Mutating an antibody Fv against TolB

The target is the translocation protein TolB from Oceanococcus atlanticus, possibly a single domain of it: MKKKDATWSPDGEYIIFAAADGKDSENFSNYDIWMVSKEGRGLRQLTTNGSLDALPVVSHDQASIYFVSNRGFVEGIWKIPFPF

The starting Fv, with its heavy and light chains each numbered sequentially: VH: EVQLVESGGGLVKPGGSLKLSCTASGFTISDYSMSWVRQTPEKRLEWVAFIRNIGGPTYYPDTVKGRFTISRDNAENTLYLQMSSLKSEDTAIYYCARNEGGIMKYWGLGTTLTVSS VL: DIQMTQSPSSLSASLGGRVTITCKASQDINDLLAWYQHKPGKGPRLLIHYADDLQPGIPSRFSGSGSGRDYSFSISNLEPEDVATYYCLQYQQGRSFGAGTKLELK

Here is the predicted structure of the unmutated complex.
């Protein structure tokens, strides 16, 4: 798994990052947004779209994760709820 | 040492309101996410409110959404649960808890709410 | 909503014995599962988080295991202070407890 664009949640408890599967690491359209605890536990995938998802940013109130995605015709800014 | 002390429980008639308090010591309440959890007479544990440490979003299960409000006063180092439109099924022991690593790690001893005619 | 099915609802076991309690989640919870001990008049006590990580100060006779949807909690060398109700908690999405298991010694 190749990882990039790591950022902290504002509460300091989580790391959010973009990652590609090892089998699909040569296909940049397979980057998705992932989250893990600061202890490296509970690793989970947050986006499953076949697009390139990258550059995650967590809102200051930790309600949302914003990211860049090409899932539309052009690159755009998308958001998902921060998991509770 | 971390301590959480709940207060404000009592007997309330259906449709009534009550505000619970939880005073924290040994830590600064604004540094941690906090929860309220209740134990029903059937001994089930139910999460009922969550507030993030950054004064930000609150979360509630559907069973209490719109009736319960979690809040805190950082100057008083105190967490609150404002409850309104109380129902008999809200009868429970209510616990205040400090979250760490996504879970309730430190708990108070609880305060009892009884909703009865 | 993630539902947790905890079994059994009650247990009776001998001093020095071993018991196992299970929790099954309605969907994958990625090891985001905790085990709590609860005694009357006290707040719940966190024993295990991340399915298998013992909290500091908890005796090694307590253990957890599992993955995906299926999780187990065991107590070996049962002692009188282990009389309590035990709950699992999932924290993958929202927070949901199992129904609890009341443990008594014979």
């Amino acid at each position: 798994m190749k990882k990039k664009d790591a950022t902290w949640s504002p509460d300091g408890e989580y790391i959010i990052f973009a990652a590609a599967d090892g089998k699909d690491s040569e296909n940049f359209s397979n980057y998705d947004i992932w989250m893990v605890s600061k202890e490296g536990r509970g690793l989970r995938q947050l986006t499953t779209n076949g697009s390139l998802d990258a550059l995650p940013v967590v809102s200051h109130d930790q309600a949302s994760i914003y990211f860049v995605s090409n899932r539309g015709f052009v690159e755009g800014i998308w958001k998902i709820p921060f998991p509770f | 040492e971390v301590q959480l002390v709940e207060s404000g429980g009592g007997l309330v008639k259906p449709g009534g309101s009550l505000k619970l308090s939880c005073t924290a010591s040994g830590f600064t309440i604004s540094d941690y996410s906090m929860s309220w959890v209740r134990q029903t007479p059937e001994k089930r544990l139910e999460w009922v409110a969550f507030i993030r440490n950054i004064g930000g979003p609150t979360y509630y299960p559907d069973t209490v959404k719109g009736r319960f409000t979690i809040s805190r006063d950082n100057a008083e180092n105190t967490l609150y649960l404002q409850m309104s439109s109380l129902k008999s099924e809200d009868t429970a022991i209510y616990y205040c808890a400090r979250n760490e690593g996504g879970i309730m790690k430190y708990w108070g001893l609880g305060t009892t709410l009884t909703v009865s005619s | 909503d993630i539902q947790m099915t905890q079994s059994p609802s009650s247990l009776s076991a001998s001093l020095g014995g071993r018991v196992t309690i299970t929790c099954k989640a309605s969907q994958d919870i990625n090891d985001l599962l905790a085990w709590y001990q609860h005694k009357p008049g006290k707040g719940p006590r966190l024993l295990i988080h991340y399915a298998d990580d013992l909290q500091p100060g908890i005796p090694s006779r307590f253990s957890g295991s599992g993955s995906g949807r299926d999780y187990s909690f065991s107590i070996s060398n049962l002692e009188p202070e282990d009389v309590a109700t035990y709950y699992c908690l999932q924290y993958q999405q929202g927070r949901s407890f199992g129904a609890g298991t009341k443990l008594e010694l014979k």

Every structure and every effect on binding described here comes from computation, not experiment.

1. Heavy Y59, in CDR-H2, rests against the target's C-terminal F84. Is heavy Y59→W predicted to compromise recognition of the target? Result: Yes, severely, so the starting Fv remains the working design. The mutant cannot be placed on the target with confidence. The larger indole may crowd the space around F84.

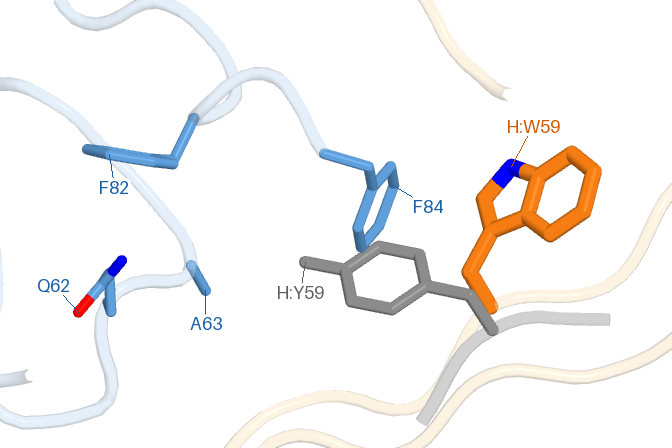
Heavy Y59→W near target Q62, A63, F82 and F84, with the old side chain in gray, the new one in orange and target residues in blue. Throughout, dashed lines are the polar contacts of just the one model drawn; the text follows the consensus of the predictions, so the two can differ.

2. Light Y50, in CDR-L2, hydrogen-bonds to target E39, lies against target R41 and also bonds to R41 through its own backbone. Is the predicted effect of light Y50→F on affinity positive, negative or null? Result: Strongly negative. No reliable binding mode emerges. Phenylalanine keeps the ring but lacks the hydroxyl, which suggests that this site needs a hydrogen-bonding group.

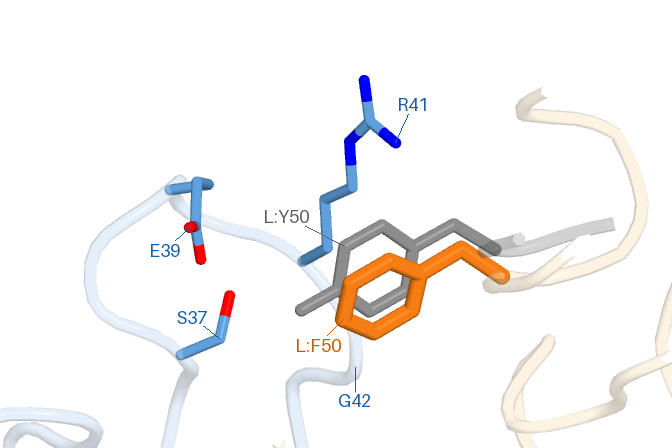
Light Y50→F with target S37, E39, R41 and G42.

3. Heavy F50, in CDR-H2, touches target F84. Is the heavy F50→V mutant expected to be a stronger binder? Result: No, a much weaker one, and its position on the target is uncertain. A short, branched valine probably cannot supply the surface that a ring offers F84.

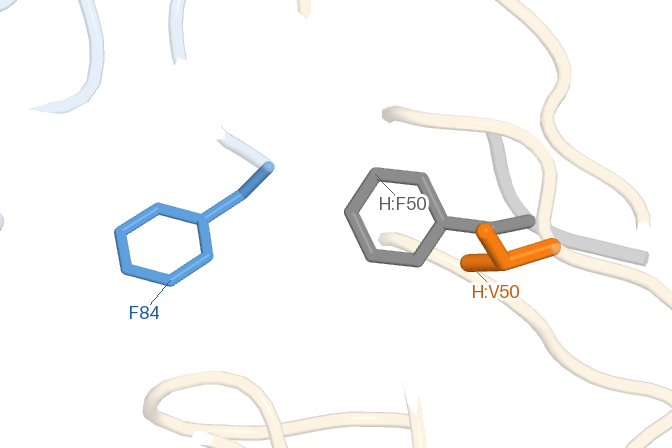
Heavy F50→V with target F84.

4. Light Q92, in CDR-L3, hydrogen-bonds to target R44 through both backbone and side chain. Suppose light Q92→W were present. Would the Fv be modelled as a poorer binder? Result: Yes, a far poorer one. With no dependable structure the cause is unclear, but a rigid indole may not fit where the slender glutamine meets R44.

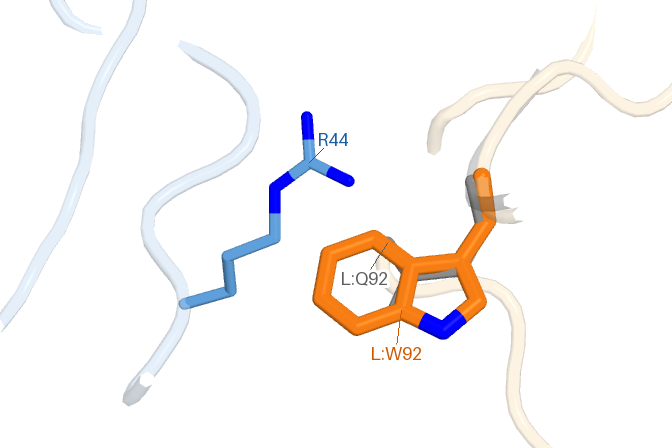
Light Q92→W overlaid on the earlier design's pose, beside target R44.

5. Heavy F50 still presents its ring to target F84. On the predictions, should heavy F50→L be avoided? Result: Yes, computed binding drops sharply, and no convincing complex forms. Leucine is hydrophobic and longer than valine, so the missing feature seems to be a flat ring.

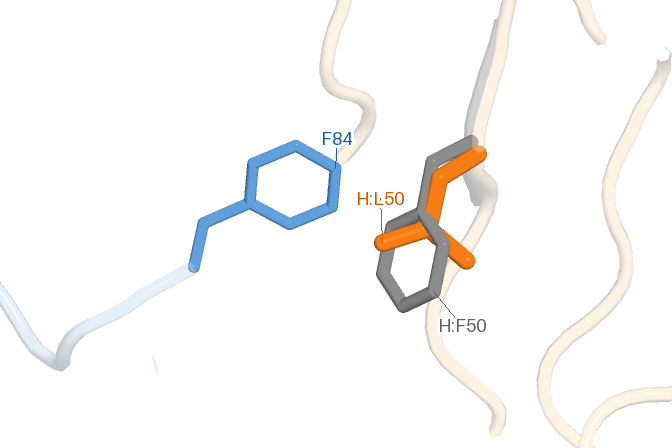
Heavy F50→L overlaid on the earlier design's pose, beside target F84.

6. Heavy G101, in CDR-H3, only grazes target E13 and Y14. Is heavy G101→T predicted to compromise recognition? Result: No, recognition improves greatly, and this mutant becomes the working design. Threonine hydrogen-bonds to E13. Heavy I54 also gains contact with target D61 and light Y50 with target E39, while light Q92 loses its side-chain bond to target R44. A small hydroxyl donor plausibly suits this acidic patch, although the shifts elsewhere may share in the gain.

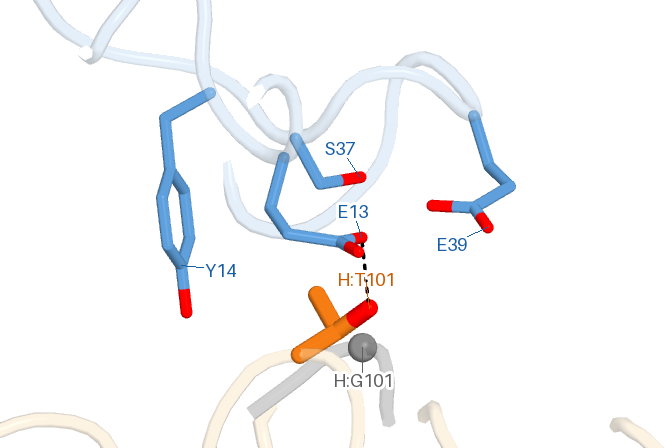
Heavy G101→T with target E13, Y14, S37 and E39.

7. Heavy I54, in CDR-H2, sits against target P10, D11 and D61. Is the computed effect of heavy I54→V on affinity positive, negative or null? Result: Null, and isoleucine stays. Valine keeps those contacts and also touches target Q62. Either branched side chain appears able to cover these loops.

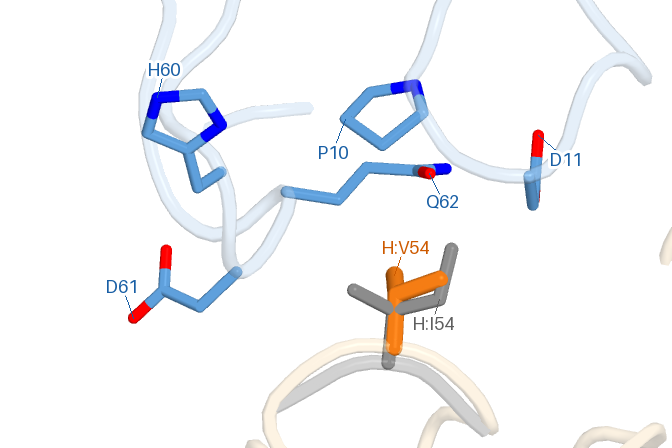
Heavy I54→V with target P10, D11, H60, D61 and Q62.

8. Light R95, in CDR-L3, leans on target F84. Is the light R95→K mutant predicted to bind more strongly? Result: No, about as well, so arginine is retained. Lysine hydrogen-bonds to the F84 backbone. New hydrogen bonds link heavy R52 to the backbone of target F82, and the heavy G102 backbone to target Y14, but light D31 loses a salt bridge with target R41. These changes may cancel out.

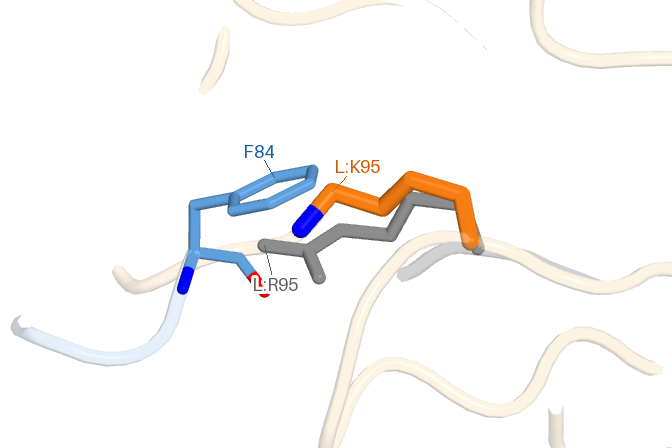
Light R95→K with target F84.

9. Heavy I54 touches target P10, D11 and D61, and light N30, in CDR-L1, touches target G42. Light Y50 now hydrogen-bonds to target S37 as well as E39 and R41. Suppose heavy I54→M/light N30→H/light Y50→I were present. Would predicted binding be poorer? Result: Yes, much poorer, with no trustworthy placement. Losing tyrosine's ring and hydroxyl is a reasonable suspect given mutant 2, but the three mutations cannot be separated.

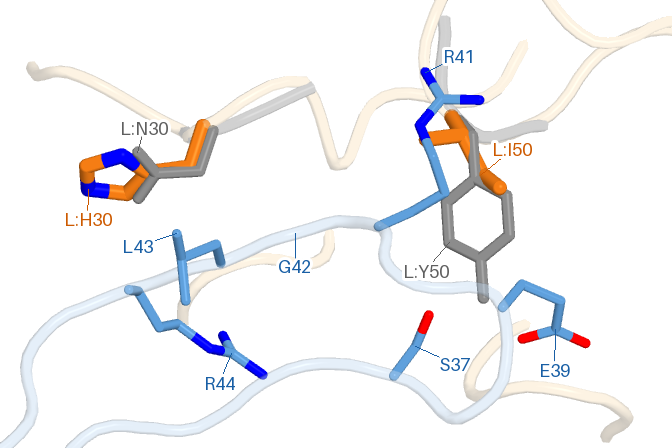
Light Y50→I/light N30→H overlaid on the earlier design's pose, with target S37, E39, R41 and G42.

10. Heavy T101 bonds to target E13, light Y50 engages target S37, E39 and R41, and light G94, in CDR-L3, bonds backbone to backbone with target F84. Do the predictions advise avoiding heavy T101→R/light Y50→N/light G94→L? Result: Yes, modelled binding falls steeply. Arginine trades the E13 bond for a salt bridge with E39. Asparagine keeps the bonds to E39 and R41 but loses S37, while leucine keeps the backbone bond and adds contact with F84. Among other shifts, heavy R52 leaves the backbones of target Q62 and P83 for a salt bridge with target D11. These plausible contacts do not explain so large a loss, and no single mutation can be blamed.

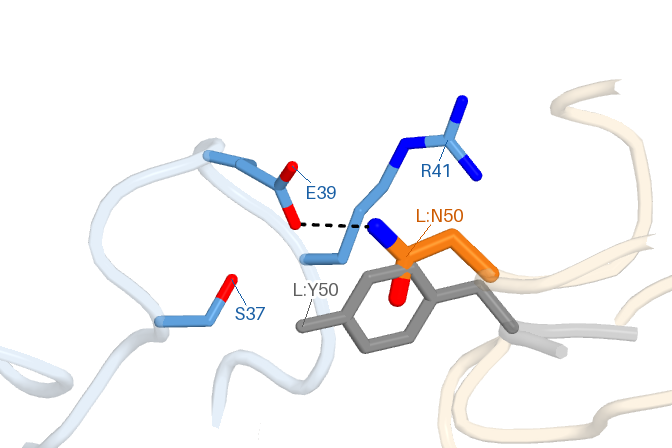
Light Y50→N with target S37, E39 and R41.

11. Heavy F50 remains in contact with target F84. Is heavy F50→H expected to compromise recognition? Result: No, recognition is essentially unaffected, and phenylalanine is kept. Histidine still meets F84, and heavy R52, I54 and T101 pick up contacts with target F82, Q62 and E13, respectively. Compared with valine and leucine, this suggests that a modest aromatic ring matters more than hydrophobicity.

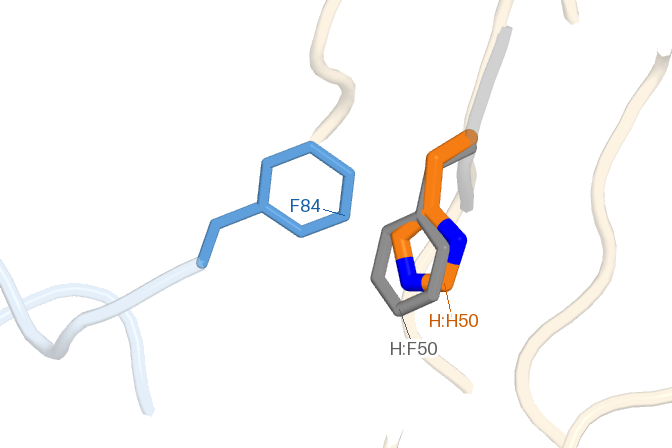
Heavy F50→H with target F84.

12. Heavy D31, in CDR-H1, has no lasting target contact. Light N30 touches target G42, and light D53, in CDR-L2, forms a salt bridge with target R41. Is the predicted effect of heavy D31→S/light N30→Y/light D53→E positive, negative or null? Result: Positive, and all three enter the working design. Serine stays clear of the target, tyrosine spans G42 and target R44, and glutamate preserves the salt bridge. Heavy R52 exchanges its bonds to the target Q62 and P83 backbones for a salt bridge with target D11. Tyrosine's broader surface may help, but the gain belongs to the set.

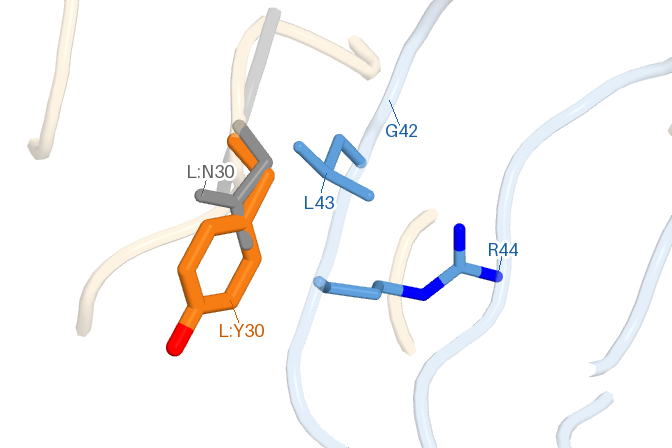
Light N30→Y with target G42, L43 and R44.

13. Light D31, in CDR-L1, makes only marginal contact with target R41 in the working design. Is the light D31→S mutant a stronger binder in the model? Result: No, it is weaker. Serine finds no steady partner, and light Y30 slips off target G42, although light Q92 gains a backbone bond to target R44. Aspartate's charge probably helps attract R41 even without a persistent salt bridge.

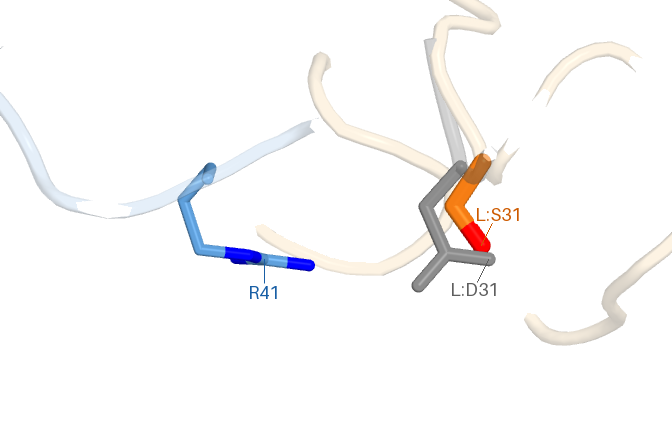
Light D31→S with target R41.

14. Heavy R52, in CDR-H2, pairs with target D11 and touches target Q62. Light Y30 covers target G42 and R44, and light D52, in CDR-L2, pairs with target R41. Suppose heavy R52→T/light Y30→W/light D52→A were present. Would the Fv be expected to bind more poorly? Result: Yes, far more poorly, and no credible arrangement is found. Removing charged partners on both chains could be responsible, as could tryptophan's bulk.

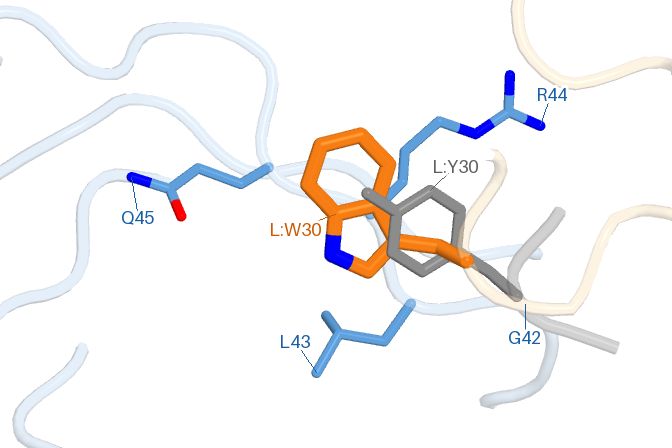
Light Y30→W with target G42, L43, R44 and Q45.

15. Light Y91, in CDR-L3, makes no consistent contact with the target. Judging by the model, should light Y91→S be avoided? Result: No, it boosts predicted binding and joins the working design. Serine has no steady target contact either. However, heavy T101 now bonds to target E39 through its side chain and to target E13 through its backbone. The effect looks indirect: removing a large ring may let CDR-H3 settle differently.

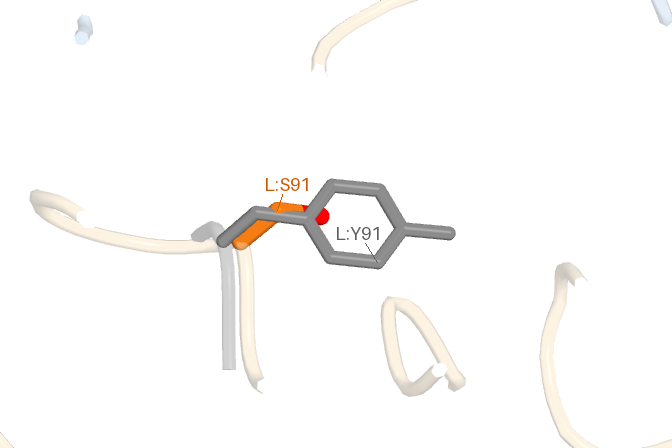
Light Y91→S, with no target residue close enough to be drawn.

16. Heavy F50 continues to lie against target F84. Is heavy F50→W predicted to compromise recognition? Result: Yes, recognition is compromised. Tryptophan still touches F84, but heavy R52 moves toward target F82 and P83 and loses its salt bridge with target D11. The hydrogen bonds from heavy N53 to the D11 backbone and from heavy T101 to target E39 also disappear. The larger ring probably displaces its neighbors.

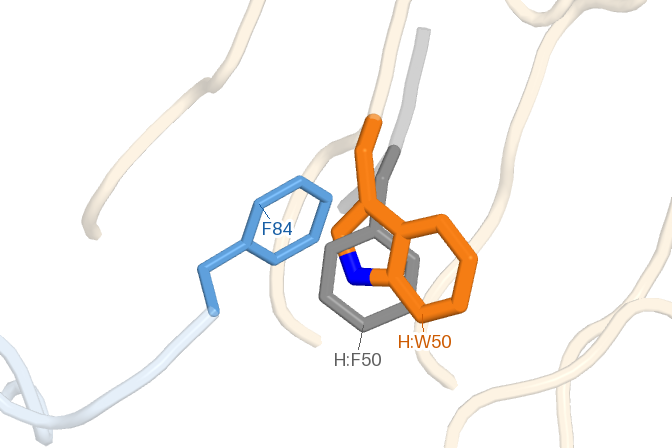
Heavy F50→W with target F84.

17. Heavy T101 hydrogen-bonds to target E13 and E39 and touches target Y14. Is the predicted effect of heavy T101→G, which reverses mutant 6, positive, negative or null? Result: Null, and threonine stays. Glycine merely brushes E13, and light E53 loses some contact with target R41. The contacts do not explain why the reversal costs so little. Mutations adopted since mutant 6 may have made threonine less important.

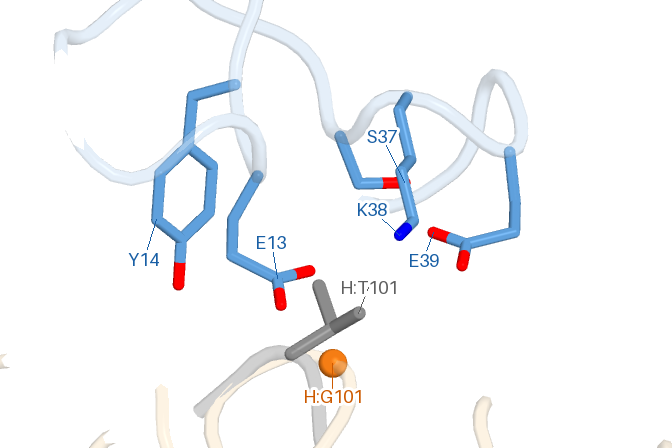
Heavy T101→G with target E13, Y14, S37, K38 and E39.

18. Light Y50 hydrogen-bonds to target S37, E39 and R41 and lies across the latter two. Is the light Y50→R mutant computed to be a stronger binder? Result: No, it is much weaker, with no well-defined binding mode. Arginine could in principle pair with E39, but it lacks the phenol's shape and would bring a positive charge close to R41.

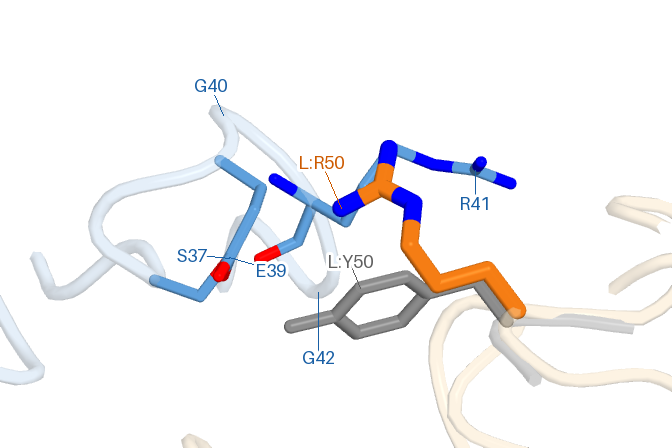
Light Y50→R overlaid on the earlier design's pose, with target S37, E39, R41 and G42.

The best design overall is mutant 15, which carries heavy D31→S/G101→T and light N30→Y/D53→E/Y91→S. It has a confidently modelled interface and is predicted to bind far better than the starting Fv: VH: EVQLVESGGGLVKPGGSLKLSCTASGFTISSYSMSWVRQTPEKRLEWVAFIRNIGGPTYYPDTVKGRFTISRDNAENTLYLQMSSLKSEDTAIYYCARNETGIMKYWGLGTTLTVSS VL: DIQMTQSPSSLSASLGGRVTITCKASQDIYDLLAWYQHKPGKGPRLLIHYADELQPGIPSRFSGSGSGRDYSFSISNLEPEDVATYYCLQSQQGRSFGAGTKLELK

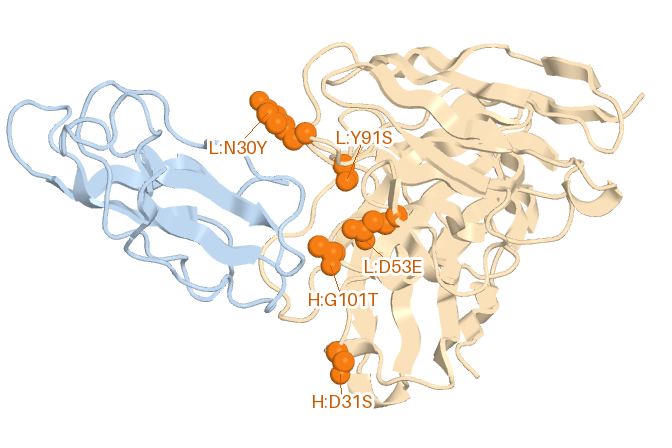
The whole final complex, with the target in pale blue, the binder in pale orange and side chains that differ from the start as orange spheres.

Around target F84, the predictions favor a snug aromatic cradle of heavy W47, F50 and Y59, completed by the light G94 backbone and arginine or lysine at light 95. Heavy 50 suits phenylalanine or histidine, whereas valine, leucine and tryptophan lower predicted binding, as does tryptophan at heavy 59.

Along target S37 to R44, they favor tyrosine at light 50, apparently for both ring and hydroxyl, and acidic residues at light 31, 52 and 53 around R41. Light Y30 and Q92 line R44, and tryptophan at light 92 is best avoided. Support for light 30, 52 and 53 comes only from contacts and combined mutations.

At target P10 and D11, the modelled interface uses heavy R52 and N53 for polar bonds and accepts isoleucine or valine at heavy 54. Beside target E13 and E39, the predictions favor threonine at heavy 101, though its advantage over glycine depends on the surrounding sequence. They also prefer serine to tyrosine at light 91, so a position with no steady target contact can still be worth changing.